# Minibinder mutants against a deazaflavin-dependent oxidoreductase

The target is a nitroreductase family deazaflavin-dependent oxidoreductase from Actinoplanes.

Target sequence: MGRAKRIWFRLLKHTINRPAIATVHRGWGPLSVVQHVGRRTGTRYETPLLLVRRGPDFIAELTYGPDVAWLRNAEAAGGCTVLHRGAAYRIVGIDDFPAGAGVRAFGVPAGLVLRLTRRRHFRILRGVRGHAPWADPGAGPAGKRWP

Starting binder sequence: GLLAPLPFFLVVHKAFKAFQADRGDDDDDGPGKEFKKEFDKELDKYGPDFKDDPDFREMRRILFKALDEGDNPEAVSALFQYAAFEFFEFLDRA

The predicted pose of the binder on its target:
């Protein structure tokens, strides 16, 4: 009990106490960043997400439904950029993805969490590799927190 | 143990859904201060067995510190999911 709790808290502290966006820009870890442009203001945002890569494409689970800001912004702009493990992908399409295939793509332990919360909303972000990320620090800070 | 993180994650999830339902049409999911309010509302529904649990209080402290540092609730949720993946993957490889 105590050893497992200490390991869990150590992992949690390590994850939260390190800027997730900075790790993605360095090409580290399993997280991705979605670079998206505000549909009202034109402001550049970066949102860290856990995406499953499938070739140039990414599978996203919409934990909180389709009304999240990054998705609305990407749809309004006709695209976004995904940074993953040191590569940038231009997302040129976002389509529904079957829930059964989505749960399988995330595997264990995500499948347990998805089952507990009855997740049904998955998207596939259709990507083209090799594009440079936006890197203008004046438009939206890479590795910085909102707002 | 393993059971403590799962109920905490469910509180985070429910709080964010409640927080998101109150959001306007902003370009971003907003500051963490309003999320903290929704989180405590949800935590209160689970009673003292969760609210006063030392493990939950420590997880709450870490979460609120991240929100104080400017993380939005969606980004924090992704960090908790990442931590959960790392922990379960560690157990699977053990």
């Amino acid at each position: 009990m105590g050893r497992a709790k200490r390991i869990w808290f150590r992992l949690l502290k390590h994850t939260i106490n390190r800027p997730a966006i900075a790790t993605v820009h360095r090409g580290w870890g399993p997280l991705s960043v979605v670079q998206h442009v505000g549909r009202r203001t034109g402001t550049r945002y970066e949102t860290p997400l856990l995406l499953v890569r499938r070739g140039p494409d990414f599978i996203a689970e919409l934990t909180y439904g389709p009304d999240v800001a990054w998705l609305r912004n990407a749809e309004a702009a006709g695209g976004c950029t995904v940074l993953h493990r040191g590569a940038a992908y231009r997302i040129v399409g976002i389509d529904d993805f079957p829930a059964g295939a989505g749960v399988r793509a995330f595997g264990v332990p995500a499948g347990l969490v998805l089952r507990l919360t009855r997740r049904r909303h998955f998207r596939i972000l259709r990507g083209v590799r090799g594009h440079a990320p936006w890197a203008d620090p004046g438009a939206g800070p890479a590795g910085k927190r909102w707002p | 143990g393993l059971l403590a993180p799962l109920p905490f994650f469910l509180v985070v999830h429910k709080a964010f859904k409640a927080f998101q339902a109150d959001r306007g049409d902003d370009d971003d999911d907003g500051p963490g201060k309003e999320f903290k309010k929704e989180f405590d509302k949800e935590l209160d529904k689970y009673g003292p067995d969760f609210k006063d649990d030392p493990d939950f209080r420590e997880m709450r402290r870490i979460l609120f510190k991240a929100l104080d540092e400017g993380d939005n609730p969606e980004a924090v949720s992704a960090l908790f999911q990442y931590a959960a993946f790392e922990f379960f993957e560690f157990l699977d490889r053990a």

All structures and outcomes here are predicted, and none rests on a binding measurement.

## D71W/F80W

In the starting binder, the first reference, loop residue Asp71 grazes target Trp146, and helix 5 residue Phe80 lies against target Leu12 and Ile16. The mutant ranks worse and has no reliable docked position. Tryptophan may be too bulky at 80, although either mutation could be responsible.

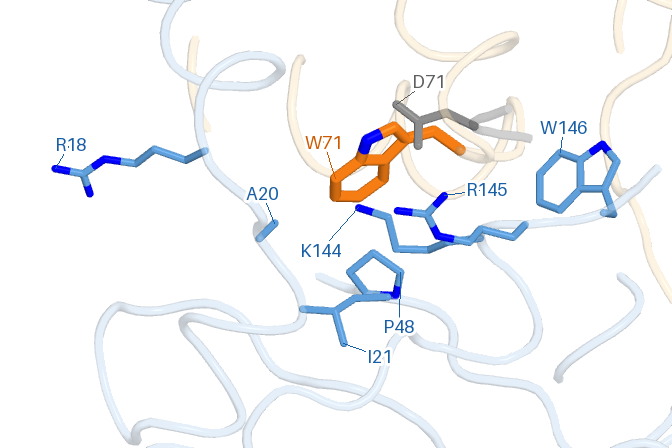
D71W near target Arg145 and Trp146, with the old side chain gray, the new one orange and target residues blue. In every panel, a dashed line is a polar contact in that particular model; only those that persist from model to model count as bonds in the text.

## L79Q/E86R

On binder helix 5, Leu79 contacts target Thr15, Ile16 and Ala20, while Glu86 brushes target Leu11. The calculation disfavors the pair and leaves its placement uncertain. Glutamine plausibly suits this largely nonpolar patch less well than leucine.

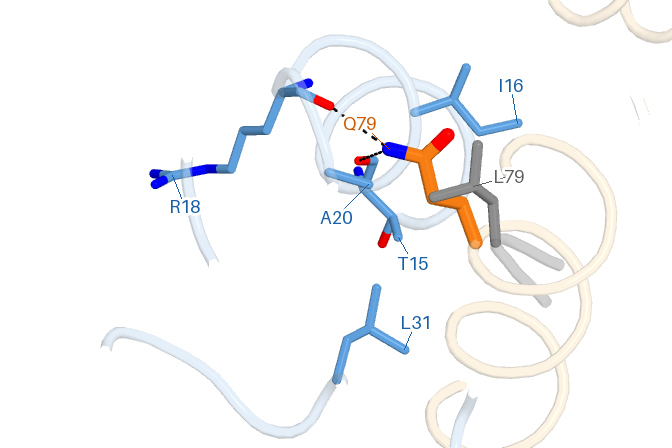
L79Q with target Thr15, Ile16 and Ala20.

## H13Y/N72F

Binder His13, on helix 1, touches target Tyr64 and hydrogen-bonds to target Arg119; loop residue Asn72 meets target Trp146. The mutations are predicted to be deleterious. No dependable complex emerges, perhaps because tyrosine cannot reproduce histidine's compact polar fit.

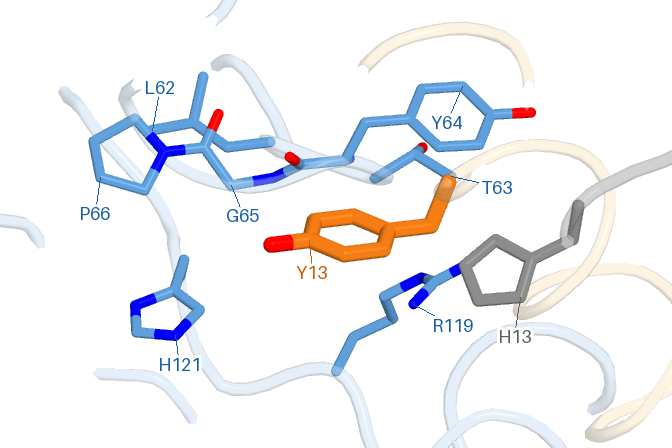
H13Y overlaid on the reference pose, near target Tyr64 and Arg119.

## E58L/A78L

Binder Glu58, on helix 4, contacts target Phe9 and forms a salt bridge with target Lys13. Ala78, on helix 5, lightly touches target Leu31, Pro48 and Leu49. This mutant comes out far behind in the prediction, with no trustworthy pose. Leu58 cannot keep the salt bridge, and Leu78 may lack room.

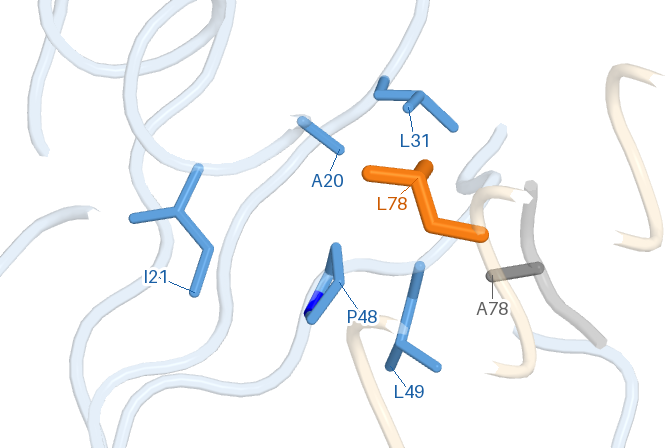
A78L overlaid on the reference pose, near target Leu31, Pro48 and Leu49.

## F16W/E86L

Binder Phe16, on helix 1, rests against target Tyr64, and Glu86 has only marginal contact with target Leu11. A much weaker binder is expected. Its position is unresolved, so crowding of target Tyr64 by the larger ring is only a possibility.

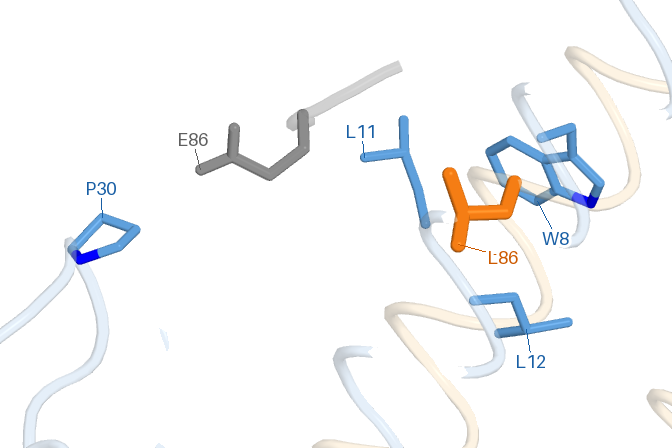
E86L overlaid on the reference pose, near target Trp8 and Leu11.

## F9Q/D71E

Binder Phe9, on helix 1, contacts target Val113, while Asp71 skims target Trp146. The mutant ranks far worse and cannot be placed reliably. Losing the aromatic ring seems a likelier cause than lengthening a peripheral acid.

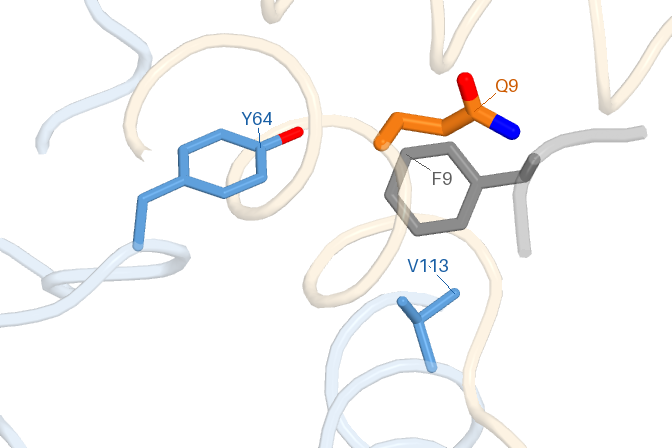
F9Q overlaid on the reference pose, near target Tyr64 and Val113.

## D71L/A94Q

Binder Asp71 is at the fringe of target Trp146, and the C-terminal Ala94 has no persistent partner. The calculation favors this mutant, which becomes the reference.

Neither new residue holds a consistent target contact, so the gain has no direct explanation. Elsewhere, binder Asp27 gains a salt bridge with target Arg39 and binder Asp29 meets target Val68, while binder Lys17 leaves target Tyr64.

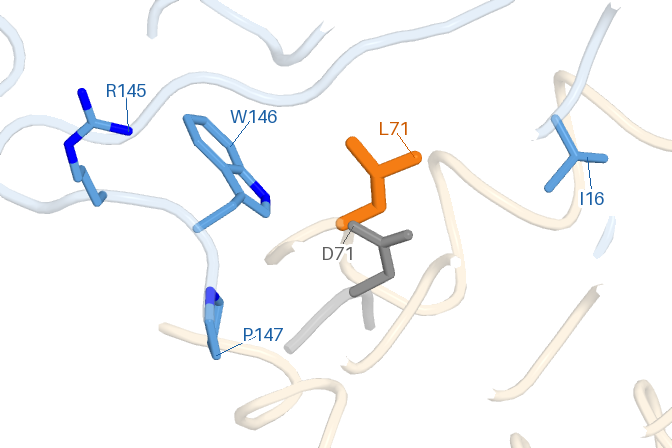
D71L near target Arg145, Trp146 and Pro147.

## D53S/N72T

Neither Asp53 nor Asn72, both in binder loops, consistently touches the target in the new reference. Replacing them is predicted to be strongly deleterious, and the docking becomes uncertain. Contacts do not explain this; altered loop shape is one possibility.

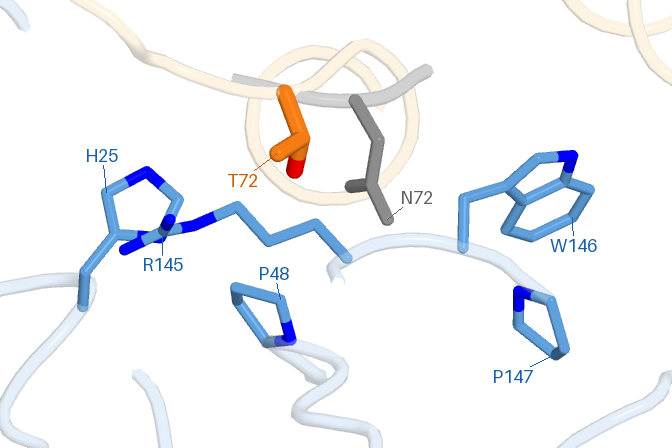
N72T near target Pro48 and Trp146.

## Q81D/F90E

On binder helix 5, Gln81 contacts target Leu50 and Phe90 contacts target Ile7. The mutant comes out ahead in the prediction, and both mutations are carried forward.

Asp81 forms a salt bridge with target Arg119, which may outweigh its proximity to the like-charged target Glu61. Glu90 retains the Ile7 contact. Binder Glu69 also pairs with target Arg18, and binder Lys17 returns to target Tyr64. Neither mutation can be credited alone.

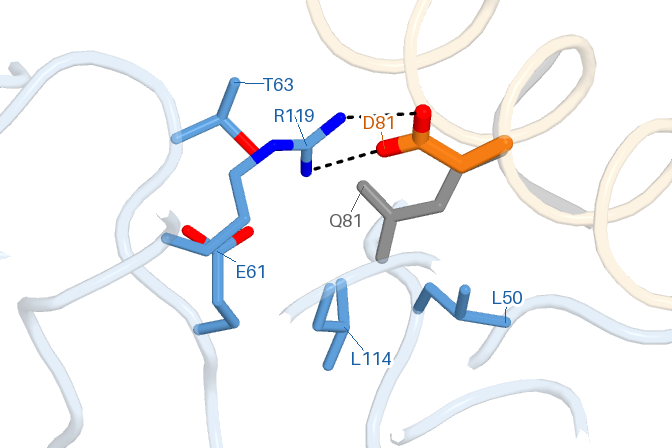
Q81D with target Leu50, Glu61 and Arg119.

## D27S/N72Q

Binder Asp27 sits in an acidic loop against target Gly38, Arg40 and Tyr45. It forms a salt bridge with target Arg39 and hydrogen bonds with target residues 39–41 and Asn73. Binder Asn72 now grazes target Thr47 and Pro48. The pair is strongly disfavored by the calculation.

Ser27 keeps no regular contact, and binder Asp25 also loses target Arg39. Gln72 contacts target Pro48 and hydrogen-bonds to the target Glu46 backbone, apparently too little to replace the carboxylate's network.

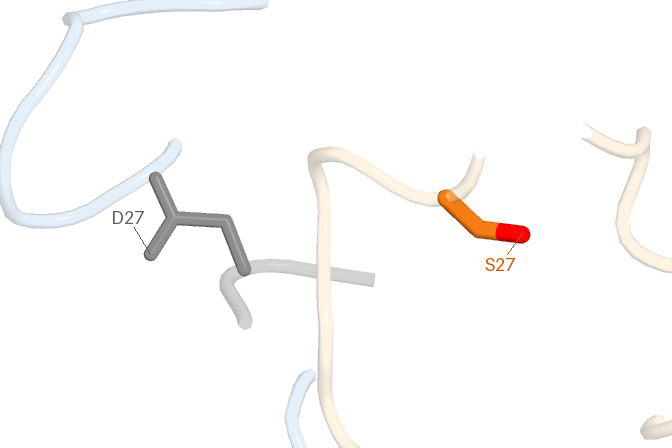
D27S, with the previous binder overlaid on the new pose and no target residue close enough to draw.

## E58L/F87M

Binder Glu58 still engages target Phe9 and Lys13, and Phe87, on helix 5, covers target Ala4, Ile7, Trp8 and Leu11. The mutant ranks far worse, without a credible pose. Both mutants containing E58L fare poorly, consistent with a useful salt bridge, but losing the broad ring at 87 could also matter.

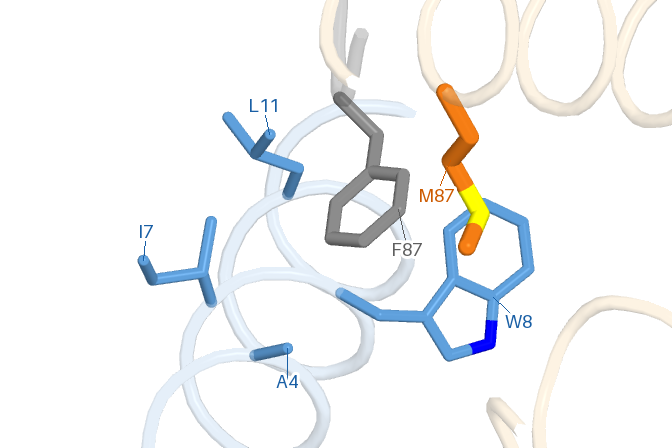
F87M overlaid on the reference pose, with target Ala4, Ile7, Trp8 and Leu11.

## H13V/E69A

Binder His13 now hydrogen-bonds to the backbone of target Thr63 and touches target Tyr64. Glu69, on helix 4, pairs with target Arg18 and contacts target Ile21. Binding is expected to be much weaker, and no arrangement is well supported. The likely cost is that neither new side chain can form these polar bonds.

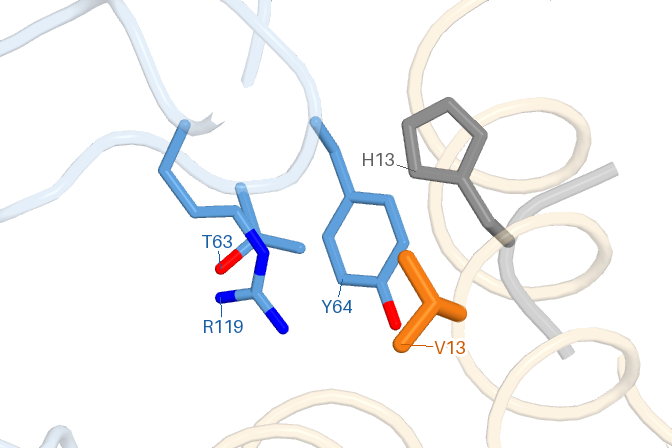
H13V overlaid on the reference pose, near target Thr63 and Tyr64.

## H13W/A75V

Binder His13 engages target Thr63 and Tyr64, while Ala75, on helix 5, lies against target Pro48. The prediction puts this mutant far behind, with its placement in doubt. Both replacements add bulk. Results with larger and smaller residues at 13 suggest that histidine's particular shape and polarity matter, though each comes with a second mutation.

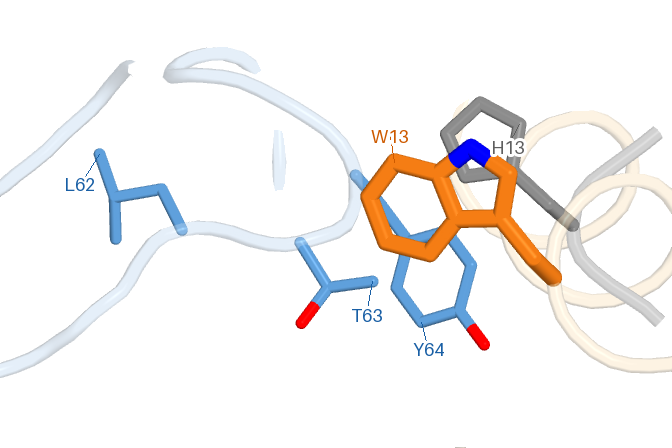
H13W overlaid on the reference pose, near target Thr63 and Tyr64.

## A66W/F87V

Binder Ala66, on helix 4, brushes target Ile16 and Ile21; Phe87 spans target Ala4, Ile7, Trp8 and Leu11. The combination is predicted to be strongly deleterious.

Trp66 contacts target Ile16, but Val87 no longer reaches target Ala4, and binder Glu69 loses its salt bridge with target Arg18. Valine, like methionine, may cover this patch less well than phenylalanine, and Trp66 may displace its neighbors.

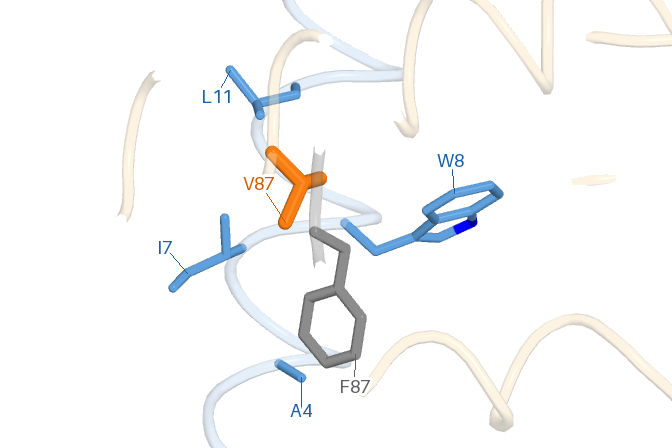
F87V with target Ala4, Ile7, Trp8 and Leu11.

## G1I/D27Y

The binder's N-terminal Gly1 has no lasting target contact, whereas Asp27 is bonded into the target's Arg39–Thr41 loop. This mutant ranks far worse.

Neither new residue settles on the target. The binder shifts, gaining contacts with target Trp146, while its Asp25 loses target Arg39. As with serine, removal of the carboxylate at 27 probably releases the acidic loop.

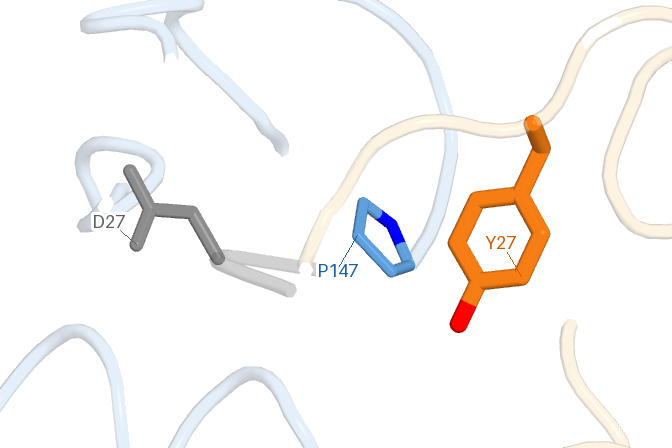
D27Y near target Pro147, with the previous binder overlaid on the new pose.

## P5Q/L79P

Binder Pro5, on helix 1, touches target Trp8, and Leu79 contacts target Thr15, Ile16 and Leu31. The calculation strongly disfavors the mutant and finds no secure pose. Like glutamine, proline at 79 gives up leucine's nonpolar reach, and it may also distort helix 5.

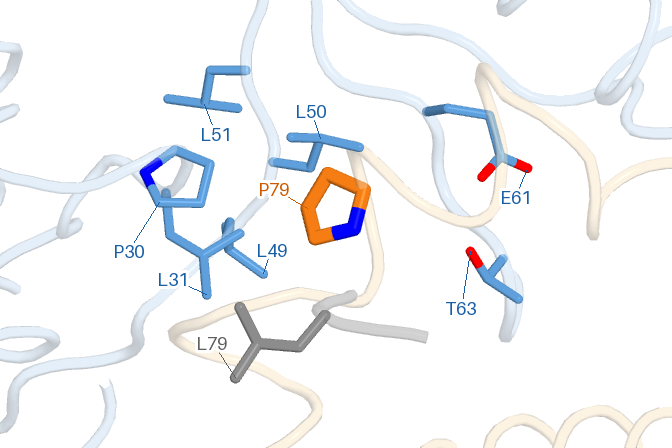
L79P overlaid on the reference pose, near target Pro30, Leu31 and Leu49.

## D55E/F85D

Binder Asp55, on helix 4, contacts target Phe9 and forms a salt bridge with target Lys5. Phe85, on helix 5, sits among target Leu50, Ala110, Val113 and Leu114. The expected result is a much weaker binder, of uncertain orientation. D55E preserves the charge, so placing an acid in the hydrophobic site at 85 is the likelier cause.

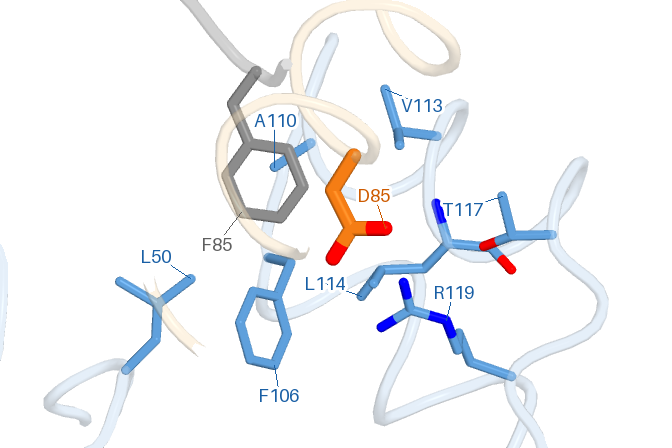
F85D overlaid on the reference pose, with target Leu50, Ala110, Val113 and Leu114.

## D22E/M59Q

Binder Asp22, on helix 1, has no regular target partner, and Met59, on helix 4, lies against target Trp8 and Phe9. The mutations are predicted to be beneficial and are retained.

Gln59 keeps the Phe9 contact and hydrogen-bonds to Trp8, whose indole NH suits an amide partner. This may contribute to the gain. Glu22 stays off the interface, although binder Asp25 adds a backbone hydrogen bond with target Arg40.

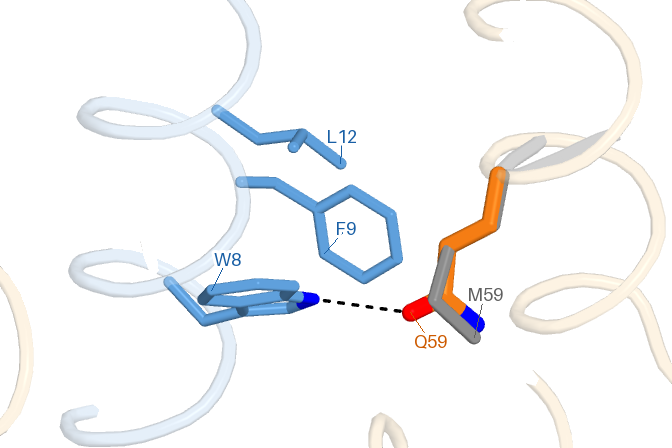
M59Q with target Trp8, Phe9 and Leu12.

## Resulting design and interface requirements

The best design carries D22E/M59Q/D71L/Q81D/F90E/A94Q. It ranks far better than the start, and its interface is predicted with confidence.

Final binder sequence: GLLAPLPFFLVVHKAFKAFQAERGDDDDDGPGKEFKKEFDKELDKYGPDFKDDPDFREQRRILFKALDEGLNPEAVSALFDYAAFEFFEELDRQ

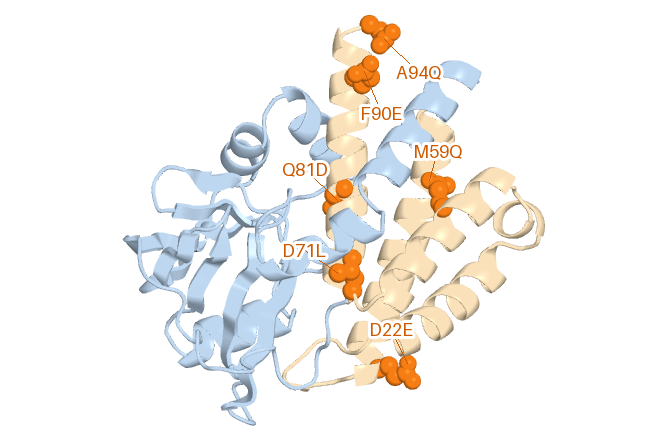
The final complex, with the target pale blue, the binder pale orange and side chains that differ from the start as orange spheres.

Because every mutant carries two mutations, preferences at single positions are inferences. The predictions favor a hydrophobic face on binder helix 5: Leu79, Phe80 and Phe87 against the target's N-terminal region, and Phe85 among target Leu50, Ala110, Val113 and Leu114. On binder helix 1, they favor keeping Phe9, with His13 and Phe16 beside target Tyr64.

Around this core, the predictions favor acids facing the target's basic residues. Binder Asp27, supported by Asp25, holds the target's Arg39–Thr41 loop, while binder Asp55, Glu58 and Asp81 pair with target Lys5, Lys13 and Arg119, respectively. An amide at binder position 59 suits target Trp8.

The calculation disfavors mutants that remove the carboxylate at binder position 27 or 58, put polar residues or proline in the hydrophobic face, shrink Phe87, or replace His13 or Asn72. Added bulk at binder positions 16, 66, 75, 78 and 80 likewise appears only in mutants that rank worse.